# Mutations in a minibinder against a sigma factor 70 region 4 protein

The target was the RNA polymerase sigma factor 70 region 4 type 2 domain-containing protein from Arcobacteraceae.

Target sequence: MNFTNSIQKHITKLVGTLKSEEELQEVLKRKFTRKEYKTFIAFEEGKSIDEIKSIVRDDEETIQKHYQTAIKKLNQELFKRELIALSFE

Starting binder sequence: NEEGMTPRQRAIDRRIDRLERRLDVLYDRQDKVYRPIKAVVRIIRAGIGTMSGEELFRNLRILRRLQRRLRRISRVVERLRREVRRLRAQ

Predicted starting complex, target first:
Amino acid sequence: MNFTNSIQKHITKLVGTLKSEEELQEVLKRKFTRKEYKTFIAFEEGKSIDEIKSIVRDDEETIQKHYQTAIKKLNQELFKRELIALSFE
Amino acid sequence: NEEGMTPRQRAIDRRIDRLERRLDVLYDRQDKVYRPIKAVVRIIRAGIGTMSGEELFRNLRILRRLQRRLRRISRVVERLRREVRRLRAQ
């Protein structure tokens, strides 16, 4: 799992340098719900919908909602601020 | 892990889930307040040398009001995060 790449690809506009992989994981674990985190990781690892349903124990519609909510949070301005190590612009 | 959960552990998990859903709502509210804060700061910075004192005062008053609202929401977020951490330590 590459947290930097997975986070960057879902963010529309990011200014500054992302924190370390460990710190990014900690922020996601803290700010995502447990189901959002599991769903995000599973989607980013390329798991099938059926595999994700088993991991999260929800139907496909709910799983898609978890994933979209995780992506929405990544684009919240205060959330993005917690992902940045040092802002130079 | 999850397969062998006791009734007490399941109750704790349900409480965490409820707190996390409340946090999601509060994070969204924080963002809705933070975006206009950024906008007002940008207006002040762009106009600092050309803005009248009356305009500056009005913008500072708006900023102060938004910051107070953000602090209120953030205090609730902090309280809920502490409770989630407490529950997860069990």
């Amino acid at each position: 799992m590459n947290f930097t790449n997975s986070i960057q690809k879902h963010i529309t506009k990011l200014v500054g340098t992302l924190k370390s992989e460990e710190e990014l994981q900690e922020v996601l674990k803290r700010k995502f719900t447990r189901k959002e985190y599991k769903t995000f990781i599973a989607f980013e690892e390329g798991k099938s919908i059926d595999e994700i349903k088993s991991i999260v124990r929800d139907d496909e519609e709910t799983i898609q909602k978890h994933y979209q909510t995780a992506i929405k949070k990544l684009n919240q301005e205060l959330f993005k601020r917690e992902l940045i190590a040092l802002s130079f612009e | 892990n999850e397969e062998g959960m006791t009734p007490r552990q399941r109750a704790i998990d349900r409480r965490i889930d409820r707190l996390e859903r409340r946090l999601d709502v509060l994070y969204d509210r924080q963002d809705k307040v933070y975006r206009p804060i950024k906008a007002v700061v940008r207006i002040i910075r762009a106009g600092i040398g050309t803005m009248s004192g009356e305009e500056l005062f009005r913008n500072l008053r708006i900023l102060r009001r938004l910051q107070r609202r953000l602090r209120r929401i953030s205090r609730v977020v902090e309280r809920l995060r502490r409770e989630v951490r407490r529950l997860r330590a069990q």

All structures and binding outcomes described here came from computation, and none was measured.

## 1. D31N

When D31N was made in the starting binder, the first reference, predicted binding went down. On binder helix 1, both aspartate and asparagine lay against target Q76 and hydrogen-bonded to the backbone of target E77. Nearby, however, binder Q30 lost contact with target L78, and binder R35 stopped resting on target E77, which may explain the decline.

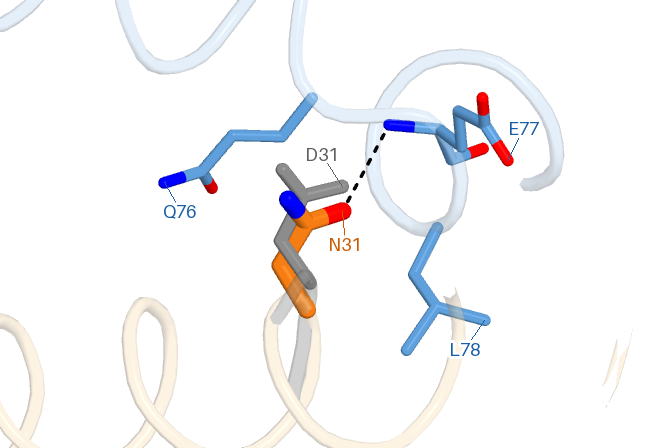
D31N beside target Q76, E77 and L78, with the old side chain gray, the new one orange and target residues blue. Dashes in these pictures mark polar contacts in a single prediction; some don't hold up in repeat predictions, and the text doesn't count them.

## 2. E3W/Q30I

Introduced into the reference, E3W/Q30I produced a large loss in predicted binding. Binder E3, in a loop, had no lasting target contact, whereas Q30 on helix 1 had rested against target L78. The variant could not be placed reliably. Its location made Q30I the likelier cause, but the mutations were not separated.

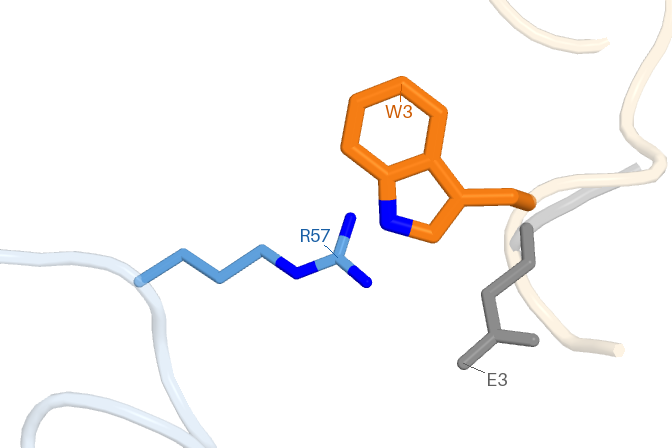
E3W near target R57, with the variant laid onto the earlier design's pose.

## 3. D24E

For the D24E variant, modelled binding deteriorated sharply. Binder D24, on helix 1, had formed a salt bridge with target K73 while lying close to the like-charged target E36. Glutamate gave no dependable bound arrangement. Since the charge was unchanged, the extra methylene may have been hard to accommodate.

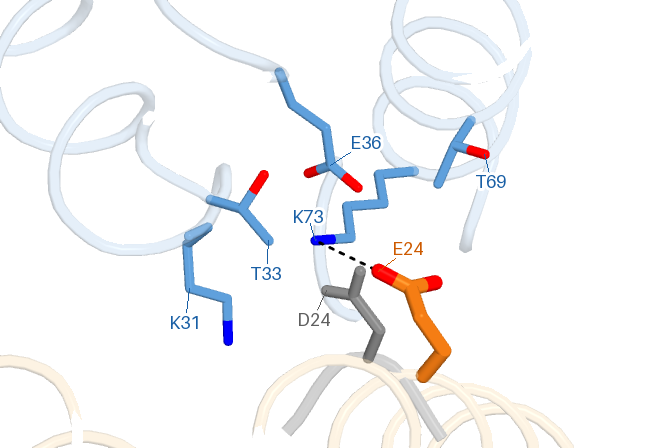
D24E among target K31, T33, E36, T69 and K73.

## 4. D31E

D31E seemed to enhance predicted affinity, and the variant became the reference. Glutamate kept the contact with target Q76 and the hydrogen bond to the target E77 backbone, and added packing against E77, which binder R35 gave up. Binder D28 also gained a hydrogen bond to target Q76. The longer side chain apparently fitted this patch better.

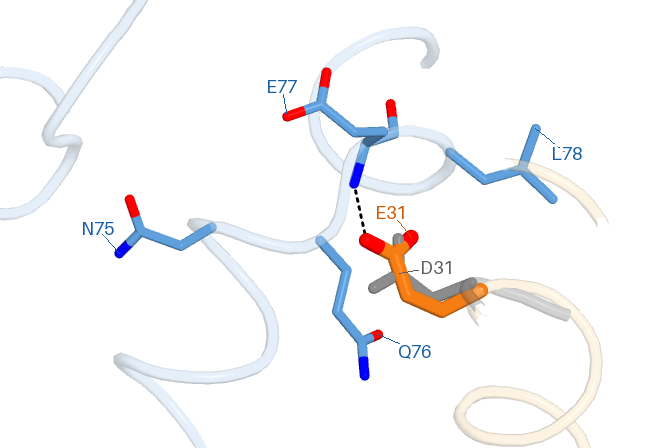
D31E beside target N75, Q76, E77 and L78.

## 5. D13W

Binding was modelled for D13W, and the result was a loss relative to the reference. Binder D13, on helix 1, had held target R34 through a salt bridge and a backbone hydrogen bond. Tryptophan merely leaned on that arginine, and binder I16 and R88 lost contact with it. An aromatic surface appeared to be a poor substitute for a complementary charge.

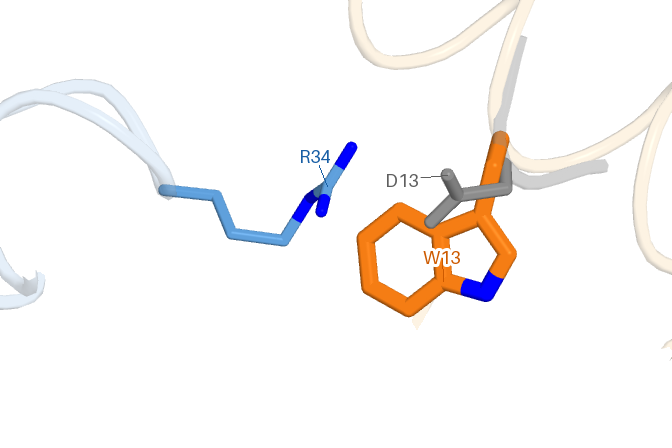
D13W next to target R34.

## 6. E31L

Computed against the reference, E31L was strongly negative for binding. Binder E31 had engaged target Q76 and E77, including the E77 backbone, but the leucine variant had no trustworthy placement. Leucine's side chain cannot hydrogen-bond, and its ranking below glutamate, like those of aspartate and asparagine, suggested that both reach and an acidic tip mattered.

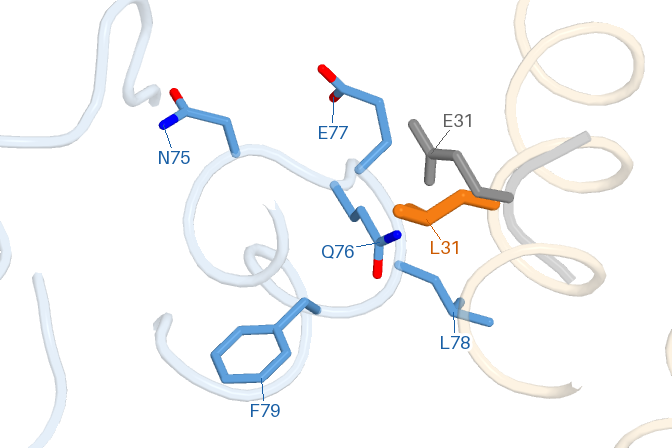
E31L laid onto the earlier design's pose, with target N75, Q76, E77, L78 and F79.

## 7. Y27L

With Y27L in the binder, predicted binding went down steeply. The tyrosine on helix 1 had lain against target K31, whereas leucine only grazed target K73 and Q76. Binder K38, R81 and R88 also lost their packing against target E77, R30 and R34, respectively. The broad ring may therefore have helped to seat both helices.

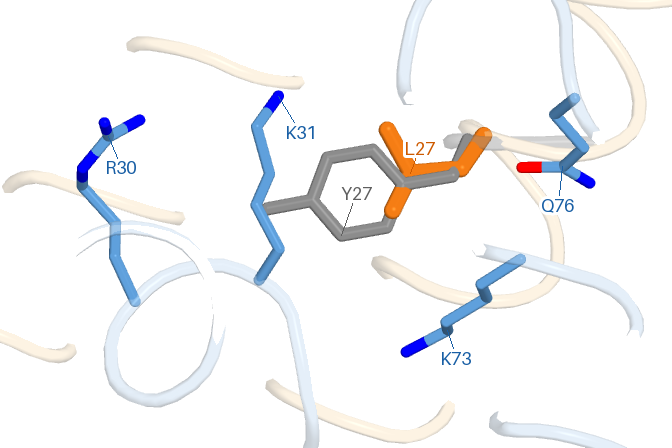
Y27L among target R30, K31, K73 and Q76.

## 8. D13S

Introduced into the reference, D13S produced a loss in computed binding. Serine kept the backbone hydrogen bond to target R34, but another hydrogen bond replaced the salt bridge, and binder R88 no longer rested on that arginine. As in step 5, a neutral side chain fell short, pointing to the value of the negative charge.

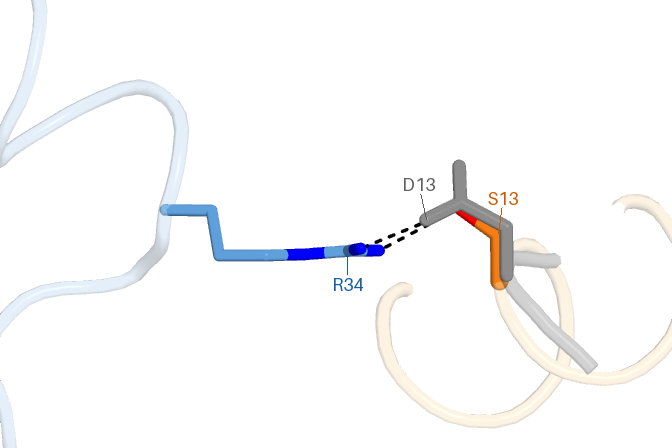
D13S next to target R34.

## 9. Y27I/L70V

For the Y27I/L70V variant, binding was predicted to deteriorate greatly. Binder Y27 had lain against target K31, while L70 on helix 2 only brushed target L78. No reliable complex emerged. Removal of the ring was a plausible cause, given step 7, although a contribution from L70V could not be excluded.

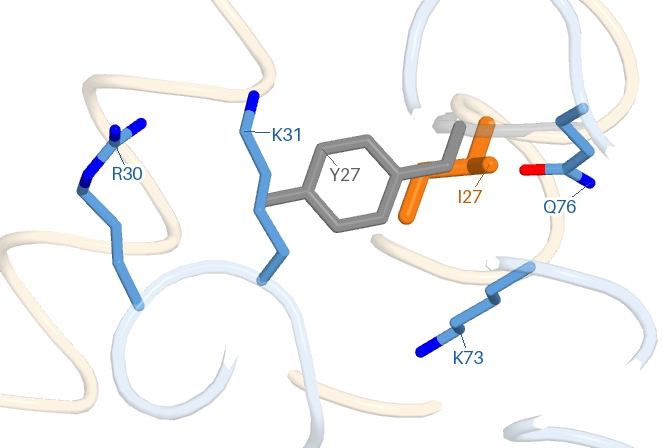
Y27I among target R30, K31, K73 and Q76.

## 10. E20Y

E20Y seemed to diminish predicted affinity severely. Binder E20, on helix 1, had contacted target T33 and hydrogen-bonded to the target R34 backbone. Tyrosine instead bonded to the target R30 backbone and lay against target loop residues F32 and T33. Although binder R81 gained contacts, I16 lost its packing and D17 its salt bridge with target R34. Releasing that arginine probably outweighed the gains.

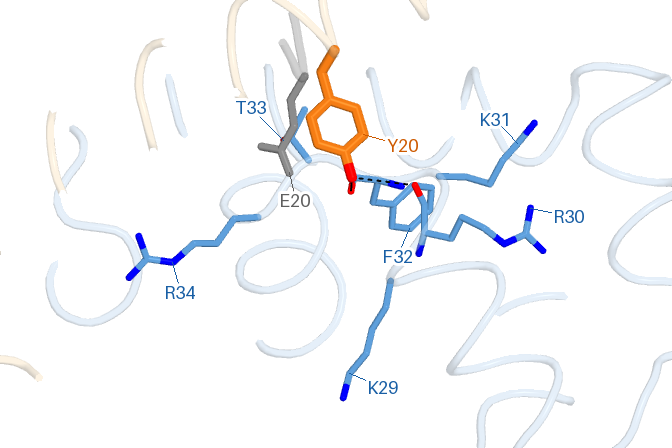
E20Y beside target K29, R30, K31, F32, T33 and R34.

## 11. E2Q/Y34D

Binding was computed for E2Q/Y34D, and the result was a heavy loss relative to the reference. Binder loop residue E2 had no persistent partner, but Y34 on helix 1 had covered target E77 and L78. The variant's position on the target was uncertain. Y34D may have both removed packing and set an acid beside E77, though it was not tested alone.

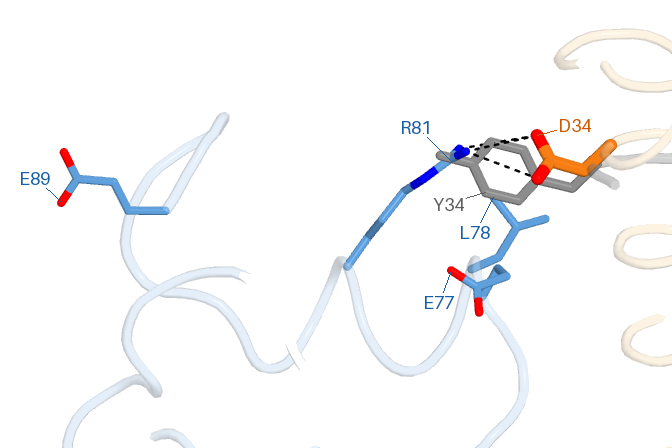
Y34D near target E77, L78, R81 and E89.

## 12. R81E

Computed against the reference, R81E was positive for binding, and it was carried forward with D31E. Binder R81, on helix 2, had put a positive charge beside target R30 and K31. Glutamate kept the packing against R30 and formed salt bridges with both, apparently turning repulsion into attraction. Binder E20 also gained a salt bridge with target R34, and binder R88 a hydrogen bond to the target K29 backbone.

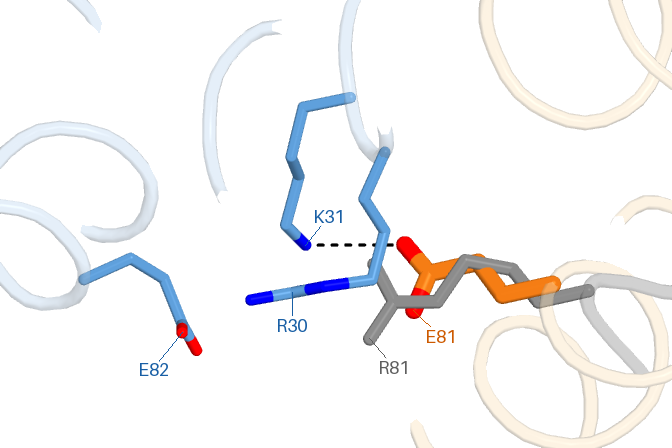
R81E beside target R30, K31 and E82.

## 13. D28E/Q30D

When D28E/Q30D was made in this binder, predicted binding fell far below the reference. On helix 1, D28 had paired with target K72 and hydrogen-bonded to target Q76, while Q30 touched target L78. The variant could not be positioned with confidence. A short, charged aspartate would be a poor partner for leucine, but either mutation could have been responsible.

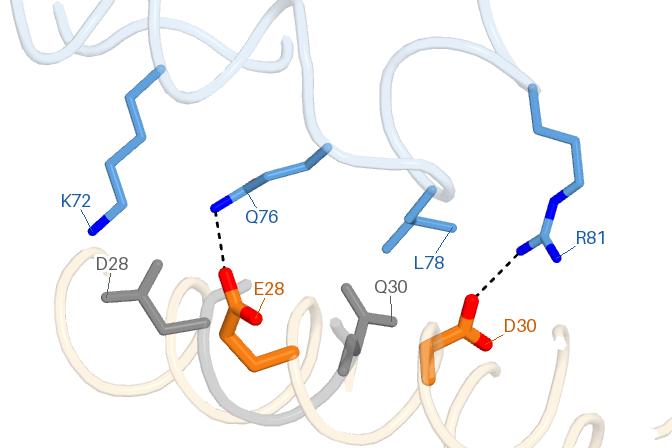
D28E/Q30D near target K72, Q76, L78 and R81.

## 14. Y27V

Introduced into the reference, Y27V produced a large loss in modelled binding. Valine gave up the contact with target K31 and scarcely reached target Q76. Binder E81 lost its packing and salt bridge with target R30, although binder R88 regained packing against target R34. Again, a smaller aliphatic side chain seemed unable to replace the ring.

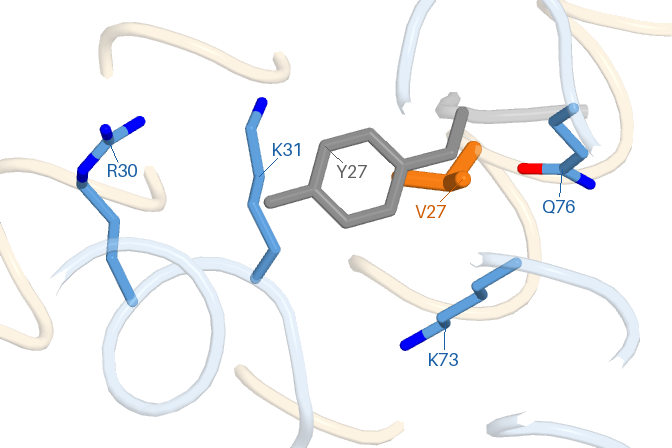
Y27V among target R30, K31, K73 and Q76.

## 15. D24N/R85M

For the D24N/R85M variant, binding was predicted to improve, and both mutations entered the reference. Binder N24 hydrogen-bonded to target E36 and K73, giving up the K73 salt bridge but removing the like charge beside E36. On helix 2, binder R85 had lain near the similarly positive target R30, which methionine only brushed. Binder R88 gained a hydrogen bond to the target F32 backbone. Each mutation plausibly relieved a repulsion, and their separate shares remained unknown.

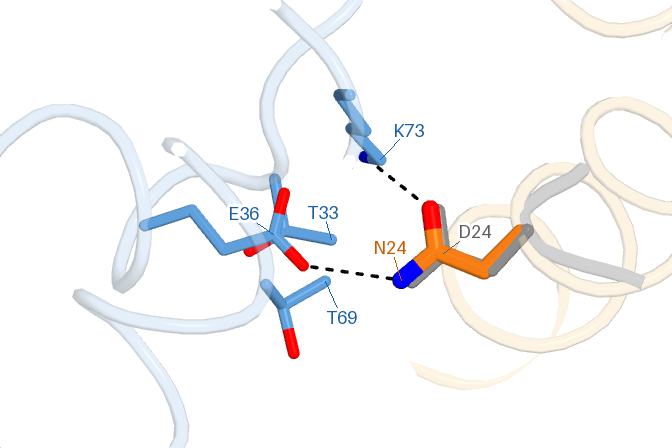
D24N among target T33, E36, T69 and K73.

## 16. D28K

D28K seemed to leave predicted affinity about intact, and the reference was retained. Binder D28's salt bridge with target K72 and hydrogen bond to target Q76 gave way to a glancing contact with Q76. Binder K38 lost its packing against target E77, while binder E31 gained a hydrogen bond to the target L78 backbone. That bond may have compensated, but the contacts did not fully explain this tolerance.

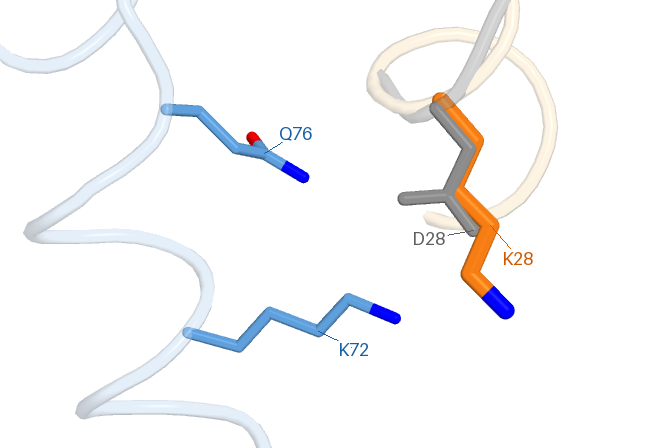
D28K beside target K72 and Q76.

## The final design and the target's preferences

The best design was that of step 15. It carried D24N/D31E/R81E/R85M and ranked far above the start in predicted binding, with a confidently modelled interface.

Final binder sequence: NEEGMTPRQRAIDRRIDRLERRLNVLYDRQEKVYRPIKAVVRIIRAGIGTMSGEELFRNLRILRRLQRRLRRISRVVERLEREVMRLRAQ

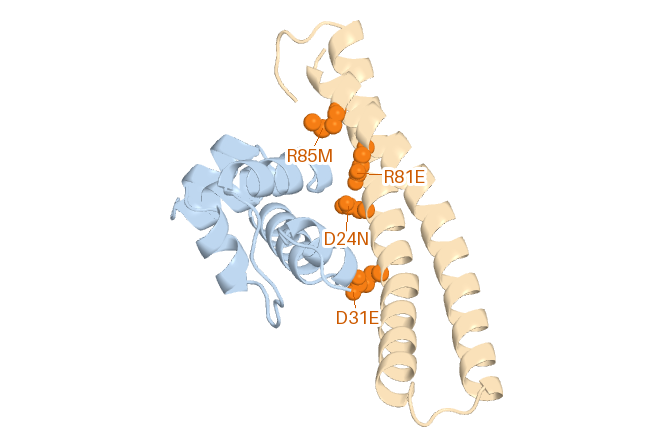
The final complex, with the target pale blue, the binder pale orange and the side chains that differ from the start as orange spheres.

The predictions favored acidic side chains facing the target's basic residues: binder D13, D17 and E20 around target R34, and binder E81 against target R30 and K31. Along helix 1, they favored tyrosine at 27 against target K31 and K73, and glutamate at 31 reaching the target E77 backbone. Neutral binder N24, between target E36 and K73, was favored together with binder M85. Binder Q30 and Y34 appeared worth keeping against target L78, although that evidence came only from paired mutations.

The predictions disfavored serine or tryptophan at binder position 13, tyrosine at 20, glutamate at 24, smaller aliphatic residues at 27, and leucine or asparagine at 31. They also argued against a positive charge at binder position 81. Not every salt bridge was needed, since binder position 28 tolerated charge reversal.